Side-chain chemistry of a minibinder against a CENP-V/GFA domain-containing protein

The site on this CENP-V/GFA domain-containing protein from Comamonadaceae mixes two kinds of chemistry. A helical stretch and its neighbouring segments present nonpolar side chains, which favor burial, among lysines and arginines, whose charges are costly to remove from water. A binder has to accommodate both. All structures and outcomes described here are computational predictions, untested by experiment.

Target sequence: MSTPHPIRCRCGQVRGALAFPDQALRLVCYCRDCQTAAHALGAPERTVDANGGTAIVASLQSNLAFTQGSDQLACLSLTDKGLYRWYASCCGTPIANTVRRPQMSYVGIVHSCLGESAQQVAQAWPGHFDVNPTHAKGPVAKPGFKALVGTLKIARFVLGARFTGRWRQSPFFRNGSAQPATDVRVLAHAELERARQSV

Starting binder, with 86 residues in four helices: MSDEELAKEVRKLMKEMFDKKKLEEFIKENPIEEIEEILAALGAMLAWSYEEIKDDEEVMKAFREVVKQYLKLLELLEKKEKEEAQ

Predicted starting complex, target first:
Amino acid sequence: MSTPHPIRCRCGQVRGALAFPDQALRLVCYCRDCQTAAHALGAPERTVDANGGTAIVASLQSNLAFTQGSDQLACLSLTDKGLYRWYASCCGTPIANTVRRPQMSYVGIVHSCLGESAQQVAQAWPGHFDVNPTHAKGPVAKPGFKALVGTLKIARFVLGARFTGRWRQSPFFRNGSAQPATDVRVLAHAELERARQSV
Amino acid sequence: MSDEELAKEVRKLMKEMFDKKKLEEFIKENPIEEIEEILAALGAMLAWSYEEIKDDEEVMKAFREVVKQYLKLLELLEKKEKEEAQ
């Protein structure tokens, strides 16, 4: 078993760990929504690189545990149908993204809680694939076969969690239900538009 | 990894995920509602992948094989639905 990888927010109040970090996959997402969310949370330069990419480590929600400060976890969504975007309310550090259906137990862990920089996170997970290059602010490699392989690997571990029932073990949902662990703030239209214009 | 090595990885993952005996047992042993939820999740993931690769014909050739397997699973679900509705 590999050593769990520490999770912490920038100010140190939220702490946890990612189990099985060697089974996780790093990706860089250039989508408009990831860029918008970084602006909505503030200090986007800490989250989004010069090309508009957000480094994300994909794993199962059951692999995350918070050992300190879980009462500081907050959730926003850009729209009432968007991803749940989990962050540390104490300092605004992005933590993780989940879908609204707990049976889809994927989690995209944002690099900001996995290390001091996206470069340090890249050293811990040296391979990666790029997704959503259309909204990138600079040149990005074509996704190609890497993106298909990455998606199939994510599908395999999500299906495995579904078959074994591990999807029910999540810090983001209450006891195998669709109820998120905290209230979800959906951005007001004006707030969303300001964040989009900042991208 | 070269594109040839990555294409081999896709075929390996397909064999693991779409093993016929395991899938037939899954369909037999699980209620329709559980099967529907899993297929919905897989379908969403395939839709995400399609949006990334749709303009790359070499990758699309491999992707279409994955979609064919997914469609066979939908057919198995339909058969089970008809059998339980009789």

Each mutant is built from and compared with the reference, the best design up to that point. Residues numbered above 100 belong to the target, and all others named belong to the binder.

1. The first mutant has aspartate in place of Glu34, glutamine in place of Glu52 and alanine in place of Val59. Glu34 forms a salt bridge with target Arg162, Glu52 lies against Val131 and hydrogen-bonds to the Asn132 backbone, and Val59 touches Gly144, Phe145 and Leu148. Next to the starting design, this mutant is predicted to bind better, and it becomes the reference. Asp34 keeps the salt bridge, and Gln52 adds a hydrogen bond to the Asn132 side chain. Ala59 touches only Phe145, but Ile53 now reaches Leu148, and Asp56 meets Gly144 and hydrogen-bonds to the Phe145 backbone. The smaller residue may let this region settle closer, although no mutation can be credited individually.

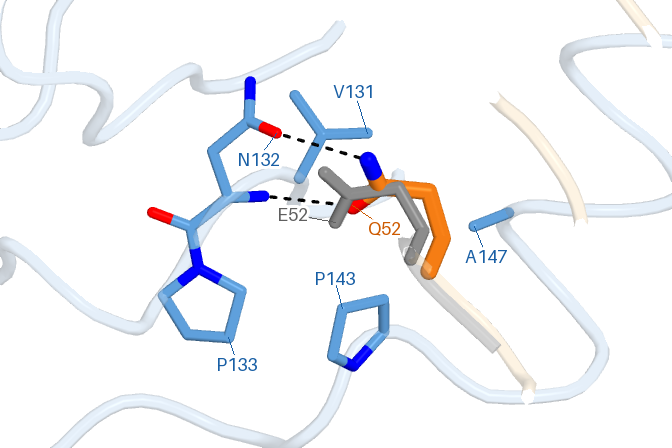
Glutamine (orange) in place of binder Glu52 (gray), with target Val131, Asn132, Pro133, Pro143 and Ala147 in blue. Dashes in these pictures mark polar contacts in a single prediction; the description keeps to bonds found in a majority of the models.

2. This mutant carries valine in place of Asp3, threonine in place of Val10 and serine in place of Asp56. In helix 1, Asp3 touches target Phe145 and Val10 meets Leu148 and Leu152, while the loop residue Asp56 bonds to the Phe145 backbone. The predicted consequence is preserved binding, and the reference stands. Val3 still touches Phe145, whereas Thr10 and Ser56 only graze the target, and Met45 shifts from Ile154 and Ala155 to Thr151. The backbone hydrogen bond appears dispensable in this combination.

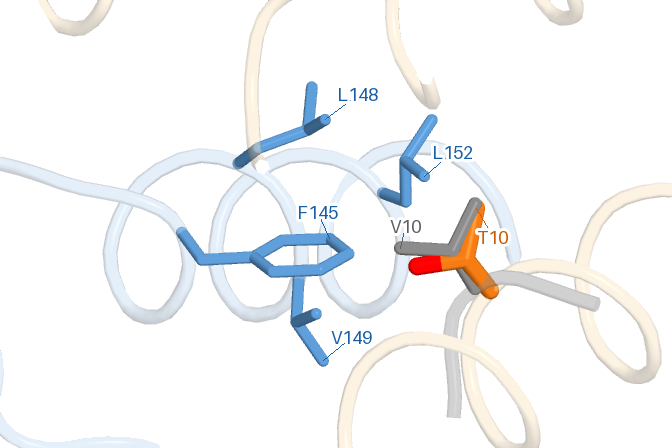
Threonine in place of binder Val10, with target Phe145, Leu148, Val149 and Leu152.

3. The mutations are alanine in place of Leu6, aspartate in place of Glu16 and methionine in place of Glu37. Leu6 covers target Phe145, Lys146 and Val149, Glu16 pairs with Arg156, and Glu37 pairs with Arg162 while touching Gln103. They leave the modelled hold on the target as it was, and are not retained. Ala6 keeps only Phe145, Asp16 preserves its salt bridge, and Met37 keeps only Gln103. The lost charge may be tolerated because Asp34 still engages Arg162.

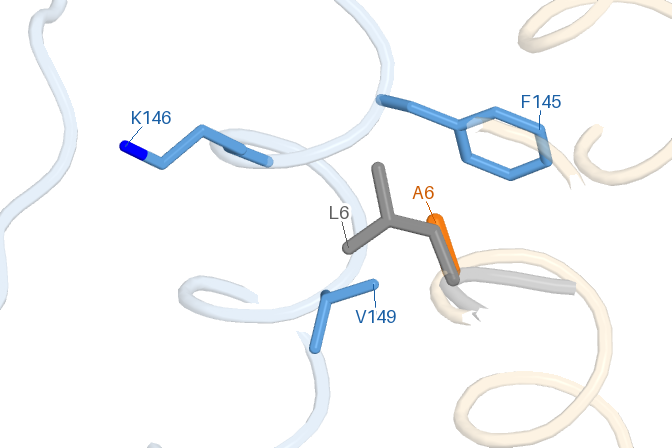
Alanine in place of binder Leu6, with target Phe145, Lys146 and Val149.

4. Here aspartate stands in place of Glu9, histidine in place of Phe26 and leucine in place of Ile53. Glu9 rests on target Val149, Phe26 of helix 2 on Phe163, and Ile53 on Gly144 and Leu148. Next to the reference, the mutant is predicted to bind far worse. No reliable bound arrangement emerges, so contacts cannot explain the loss. A more polar ring beside Phe163 is one possible cause.

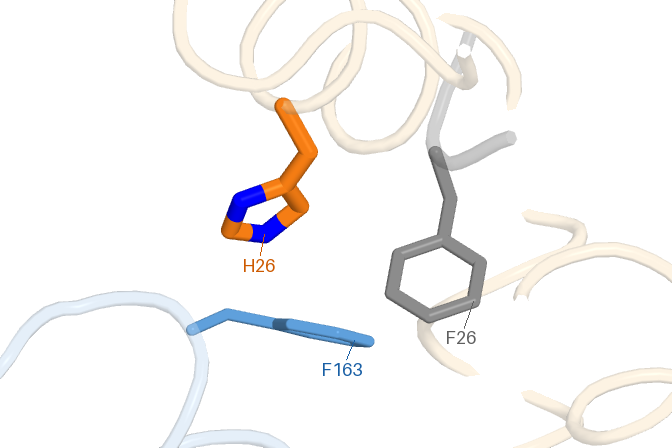
Histidine in place of binder Phe26, overlaid on the reference pose with target Phe163.

5. This mutant has lysine in place of Asp34, phenylalanine in place of Gln52 and tyrosine in place of Ala59. The outgoing residues respectively pair with target Arg162, hydrogen-bond to Asn132 and touch Phe145. The computed consequence is greatly weakened binding. The binder cannot be placed with confidence, and each mutation is a plausible cause: lysine brings like charge toward an arginine, phenylalanine lacks the hydrogen-bonding amide, and tyrosine needs much more room than alanine.

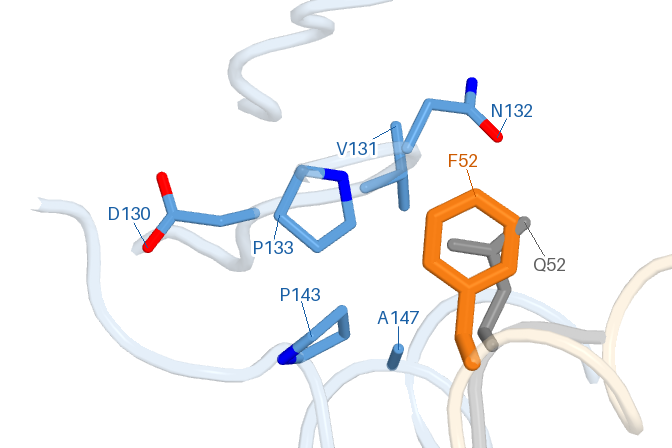
Phenylalanine in place of binder Gln52, overlaid on the reference pose near target Val131, Asn132 and Pro143.

6. Alanine in place of Met17 shortens a helix 1 side chain that lies against target Ala155 and Arg156. The mutation leaves the predicted hold far looser than that of the reference. Ala17 makes no lasting contact, and the losses spread: Leu13 leaves Arg156, Gln52 leaves Val131, and Asp56 loses its bond to the Phe145 backbone. As this is the only mutation, the long methionine side chain probably helps seat the whole binder.

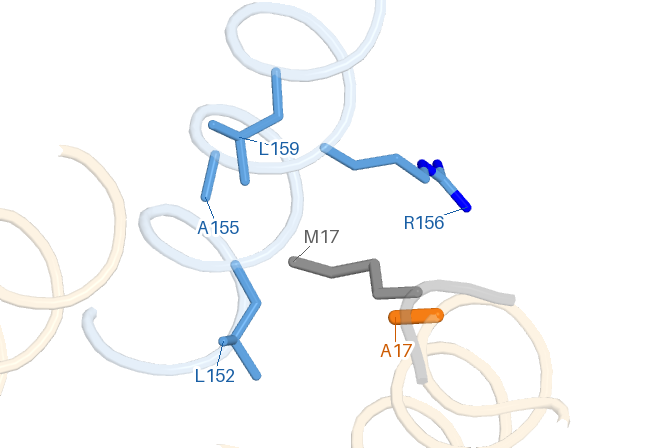
Alanine in place of binder Met17, with target Leu152, Ala155, Arg156 and Leu159.

7. Valine in place of Ala7 enlarges a helix 1 residue that touches target Phe145. Next to the reference, this mutant is expected to bind far worse. Val7 still meets the ring, but Asp3 loses Phe145, Val10 loses Leu148 and Met17 loses Ala155. The branched side chain, which also suits helices less well than alanine, may wedge helix 1 away from the target.

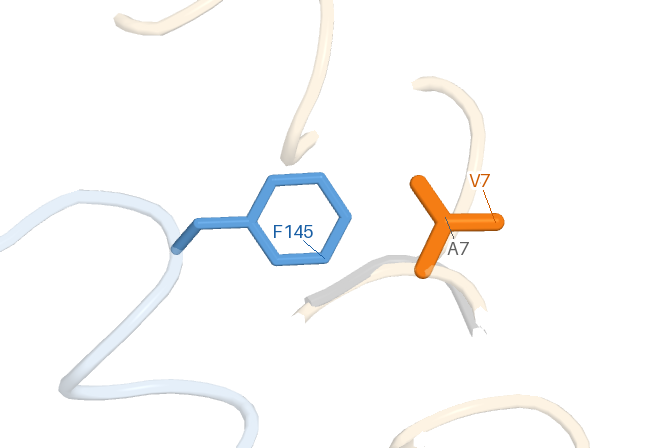
Valine in place of binder Ala7, with target Phe145.

8. The mutations are glutamate in place of Trp48, serine in place of Asp56 and glycine in place of Ala59. Trp48 covers target Val131 and Thr151, Asp56 engages Gly144 and the Phe145 backbone, and Ala59 touches Phe145. The predicted consequence is severely weakened binding, with no dependable model of the complex. Since Ser56 is tolerated in mutant 2, the likelier causes are a charge replacing the aromatic ring and a flexible glycine in helix 4.

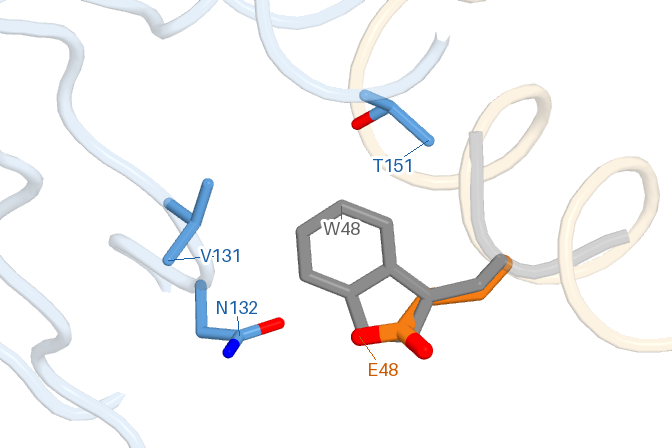
Glutamate in place of binder Trp48, overlaid on the reference pose with target Val131, Asn132 and Thr151.

9. This mutant carries serine in place of Asp3, lysine in place of Glu9 and leucine in place of Phe26, residues that touch target Phe145, Val149 and Phe163 respectively. The mutations leave the computed hold much looser. The binder's position is too uncertain for contacts to be read. Lys9 might repel nearby target Lys153, and leucine might cover Phe163 less well than a ring does.

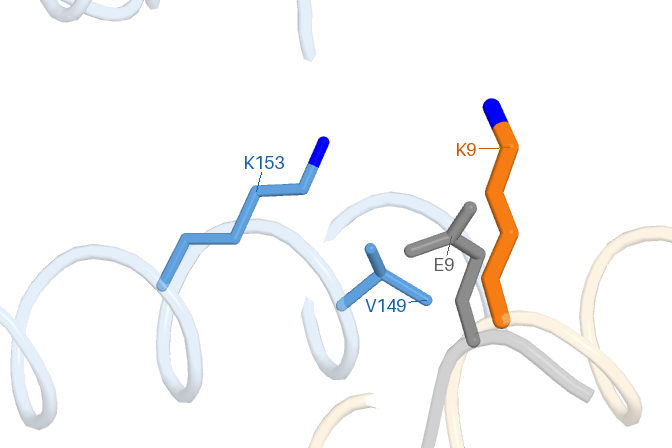
Lysine in place of binder Glu9, with target Val149 and Lys153.

10. Methionine in place of Ala41 lengthens a helix 3 residue that only brushes target Arg101 and Met104. Next to the reference, still mutant 1, this design is predicted to bind better, and it becomes the new reference. Met41 reaches Gln103, Met104, Leu159 and Arg162, and Ser49 gains contact with Thr151. The flexible nonpolar chain appears to fill vacant space between a target loop and the target helix.

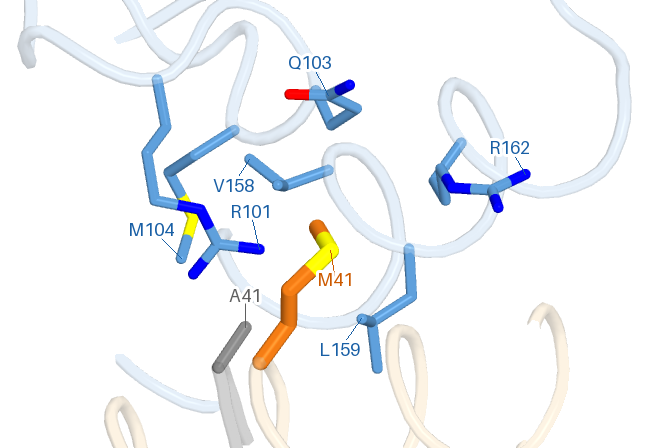
Methionine in place of binder Ala41, with target Gln103, Met104, Leu159 and Arg162.

11. Here lysine stands in place of Glu9, aspartate in place of Glu16 and serine in place of Asp34. In the reference these acids form salt bridges with target Lys153, Arg156 and Arg162 respectively. The modelled consequence is greatly weakened binding, without a trustworthy bound structure. Asp16 is tolerated in mutant 3, so suspicion falls on the charge reversed at position 9 and the charge removed at 34.

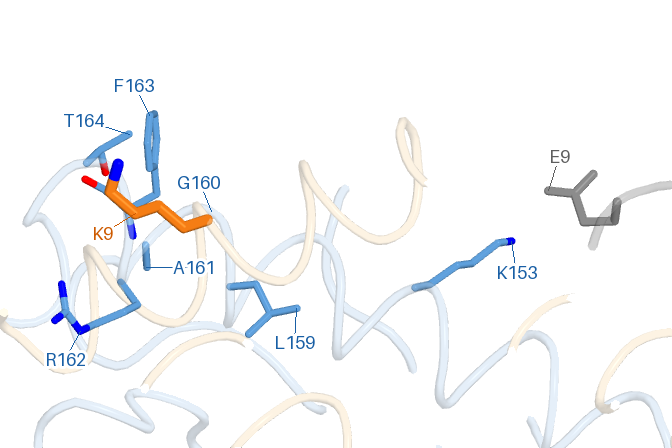
Lysine in place of binder Glu9, overlaid on the reference pose, with target Lys153 and Leu159 through Thr164.

12. Isoleucine in place of Met41 alters the side chain lodged among target Gln103, Met104, Leu159 and Arg162. The mutation leaves the predicted hold about as it was, and methionine stays. Ile41 touches the same residues, suggesting that nonpolar bulk matters more here than sulfur or exact shape.

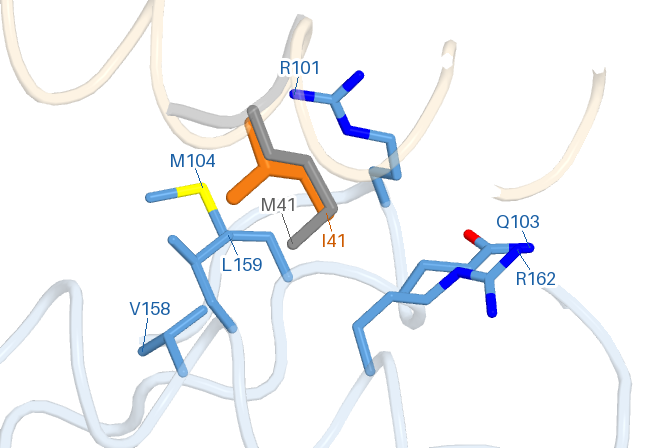
Isoleucine in place of binder Met41, with target Gln103, Met104, Leu159 and Arg162.

13. This mutant has aspartate in place of Glu9, asparagine in place of Asp34 and valine in place of Glu58. Glu9 touches target Val149 and pairs with Lys153, Asp34 pairs with Arg162, and Glu58 rests on Phe145. Next to the reference, it is predicted to bind far worse. Asp9 keeps only Val149, Asn34 scarcely reaches Arg162, and Val58 stays on Phe145. Ile38 gains Leu159, but Val10 loses Leu148 and Ser49 loses Thr151. The broken salt bridges are the likely cause, with Asp9 apparently too short and Asn34 uncharged.

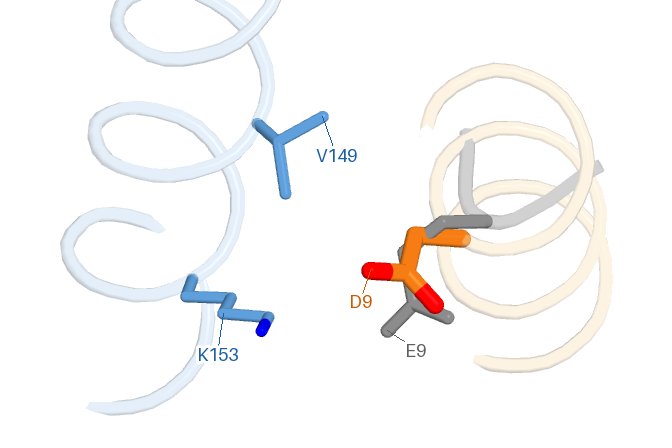
Aspartate in place of binder Glu9, with target Val149 and Lys153.

14. The mutations are alanine in place of Asp34, glutamate in place of Gln52 and aspartate in place of Glu58. Asp34 pairs with target Arg162, Gln52 bonds to the backbone and side chain of Asn132, and Glu58 touches Phe145. The expected consequence is much weakened binding. Asp58 retains Phe145, but Ala34 loses Arg162, Glu52 loses the bond to the Asn132 side chain, and Met45 leaves Met104. Both missing polar interactions may contribute, though their effects cannot be separated.

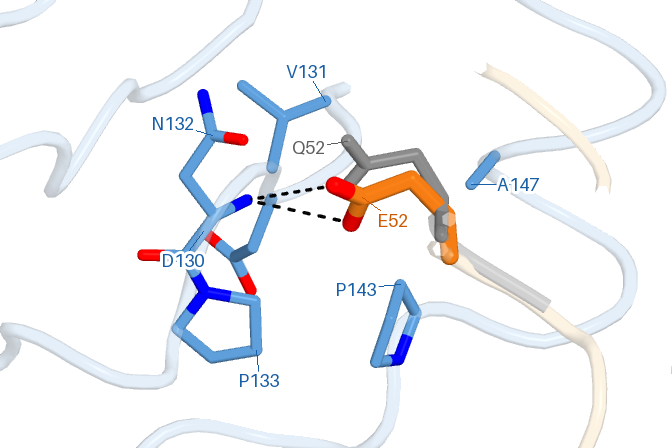
Glutamate in place of binder Gln52, with target Val131, Asn132, Pro143 and Ala147.

15. Helix 3 receives aspartate in place of Glu37 and phenylalanine in place of both Met45 and Trp48. Glu37 pairs with target Arg101 and Arg162, Met45 touches Met104 and Ala155, and Trp48 covers Val131 and Thr151. The mutations leave the predicted hold tighter, and all three are kept. Asp37 preserves the salt bridges and Phe48 the contacts of tryptophan, while Phe45 adds Thr151, Ile154 and Val158. Gln52 gains Ala147, although Leu13 loses Leu152 and Ser49 loses Thr151. Broader nonpolar burial by Phe45 is a plausible reason, but no mutant isolates it.

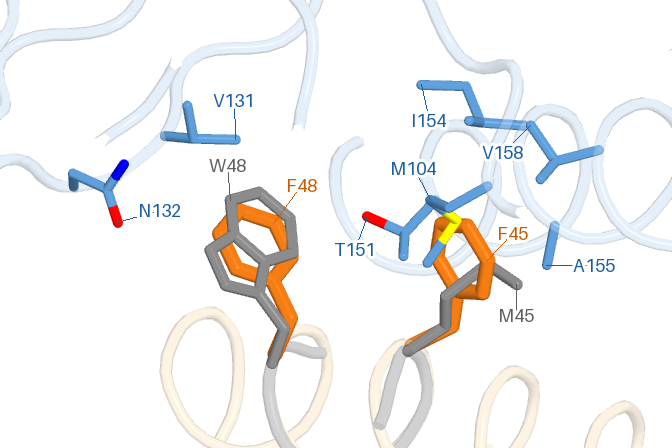
Phenylalanine in place of binder Met45 and Trp48, with target Met104, Val131, Thr151, Ile154, Ala155 and Val158.

The best design overall is mutant 15, which also inherits the mutations of mutants 1 and 10 and is predicted to bind far better than the starting binder.

Final sequence: MSDEELAKEVRKLMKEMFDKKKLEEFIKENPIEDIEDILAMLGAFLAFSYEQIKDDEEAMKAFREVVKQYLKLLELLEKKEKEEAQ

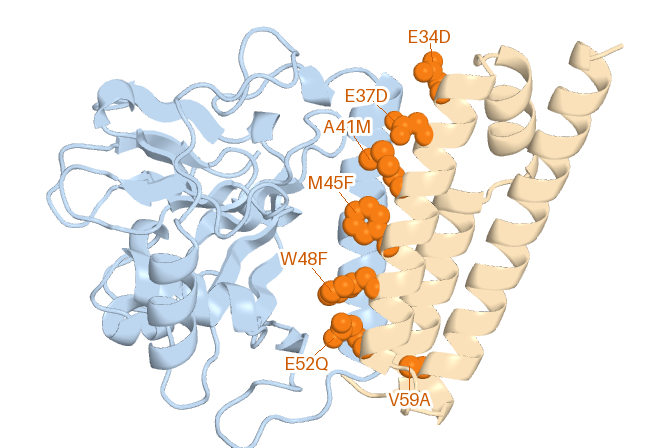
The final complex, with the target pale blue, the binder pale orange and side chains that differ from the start as orange spheres.

The predictions favor a binder that fills the nonpolar surface between target Met104 and the adjacent helix. The clearest gain comes at position 41, where methionine outperforms alanine and isoleucine serves about as well. Phenylalanines at 45 and 48 suit the neighbouring surface. On helix 1, the predictions favor a long methionine at 17, against target Arg156, and a small alanine at 7, against Phe145. Positions 3, 6, 10 and 56 appear more forgiving.

Around this core, they favor acids facing the target's basic residues, chiefly Glu9 for Lys153 and Asp34 for Arg162, with either acid serving at 16 and 37. The best design also offers Gln52 to Asn132, Phe26 to Phe163 and Ala59 to Phe145, although these preferences, like those for the acids, rest on combined mutations. The changes to avoid are added bulk at 7, truncation at 17 and, less certainly, a shortened or reversed charge at 9, loss of the acid at 34 and replacement of the aromatic residues at 26 and 48 with polar ones.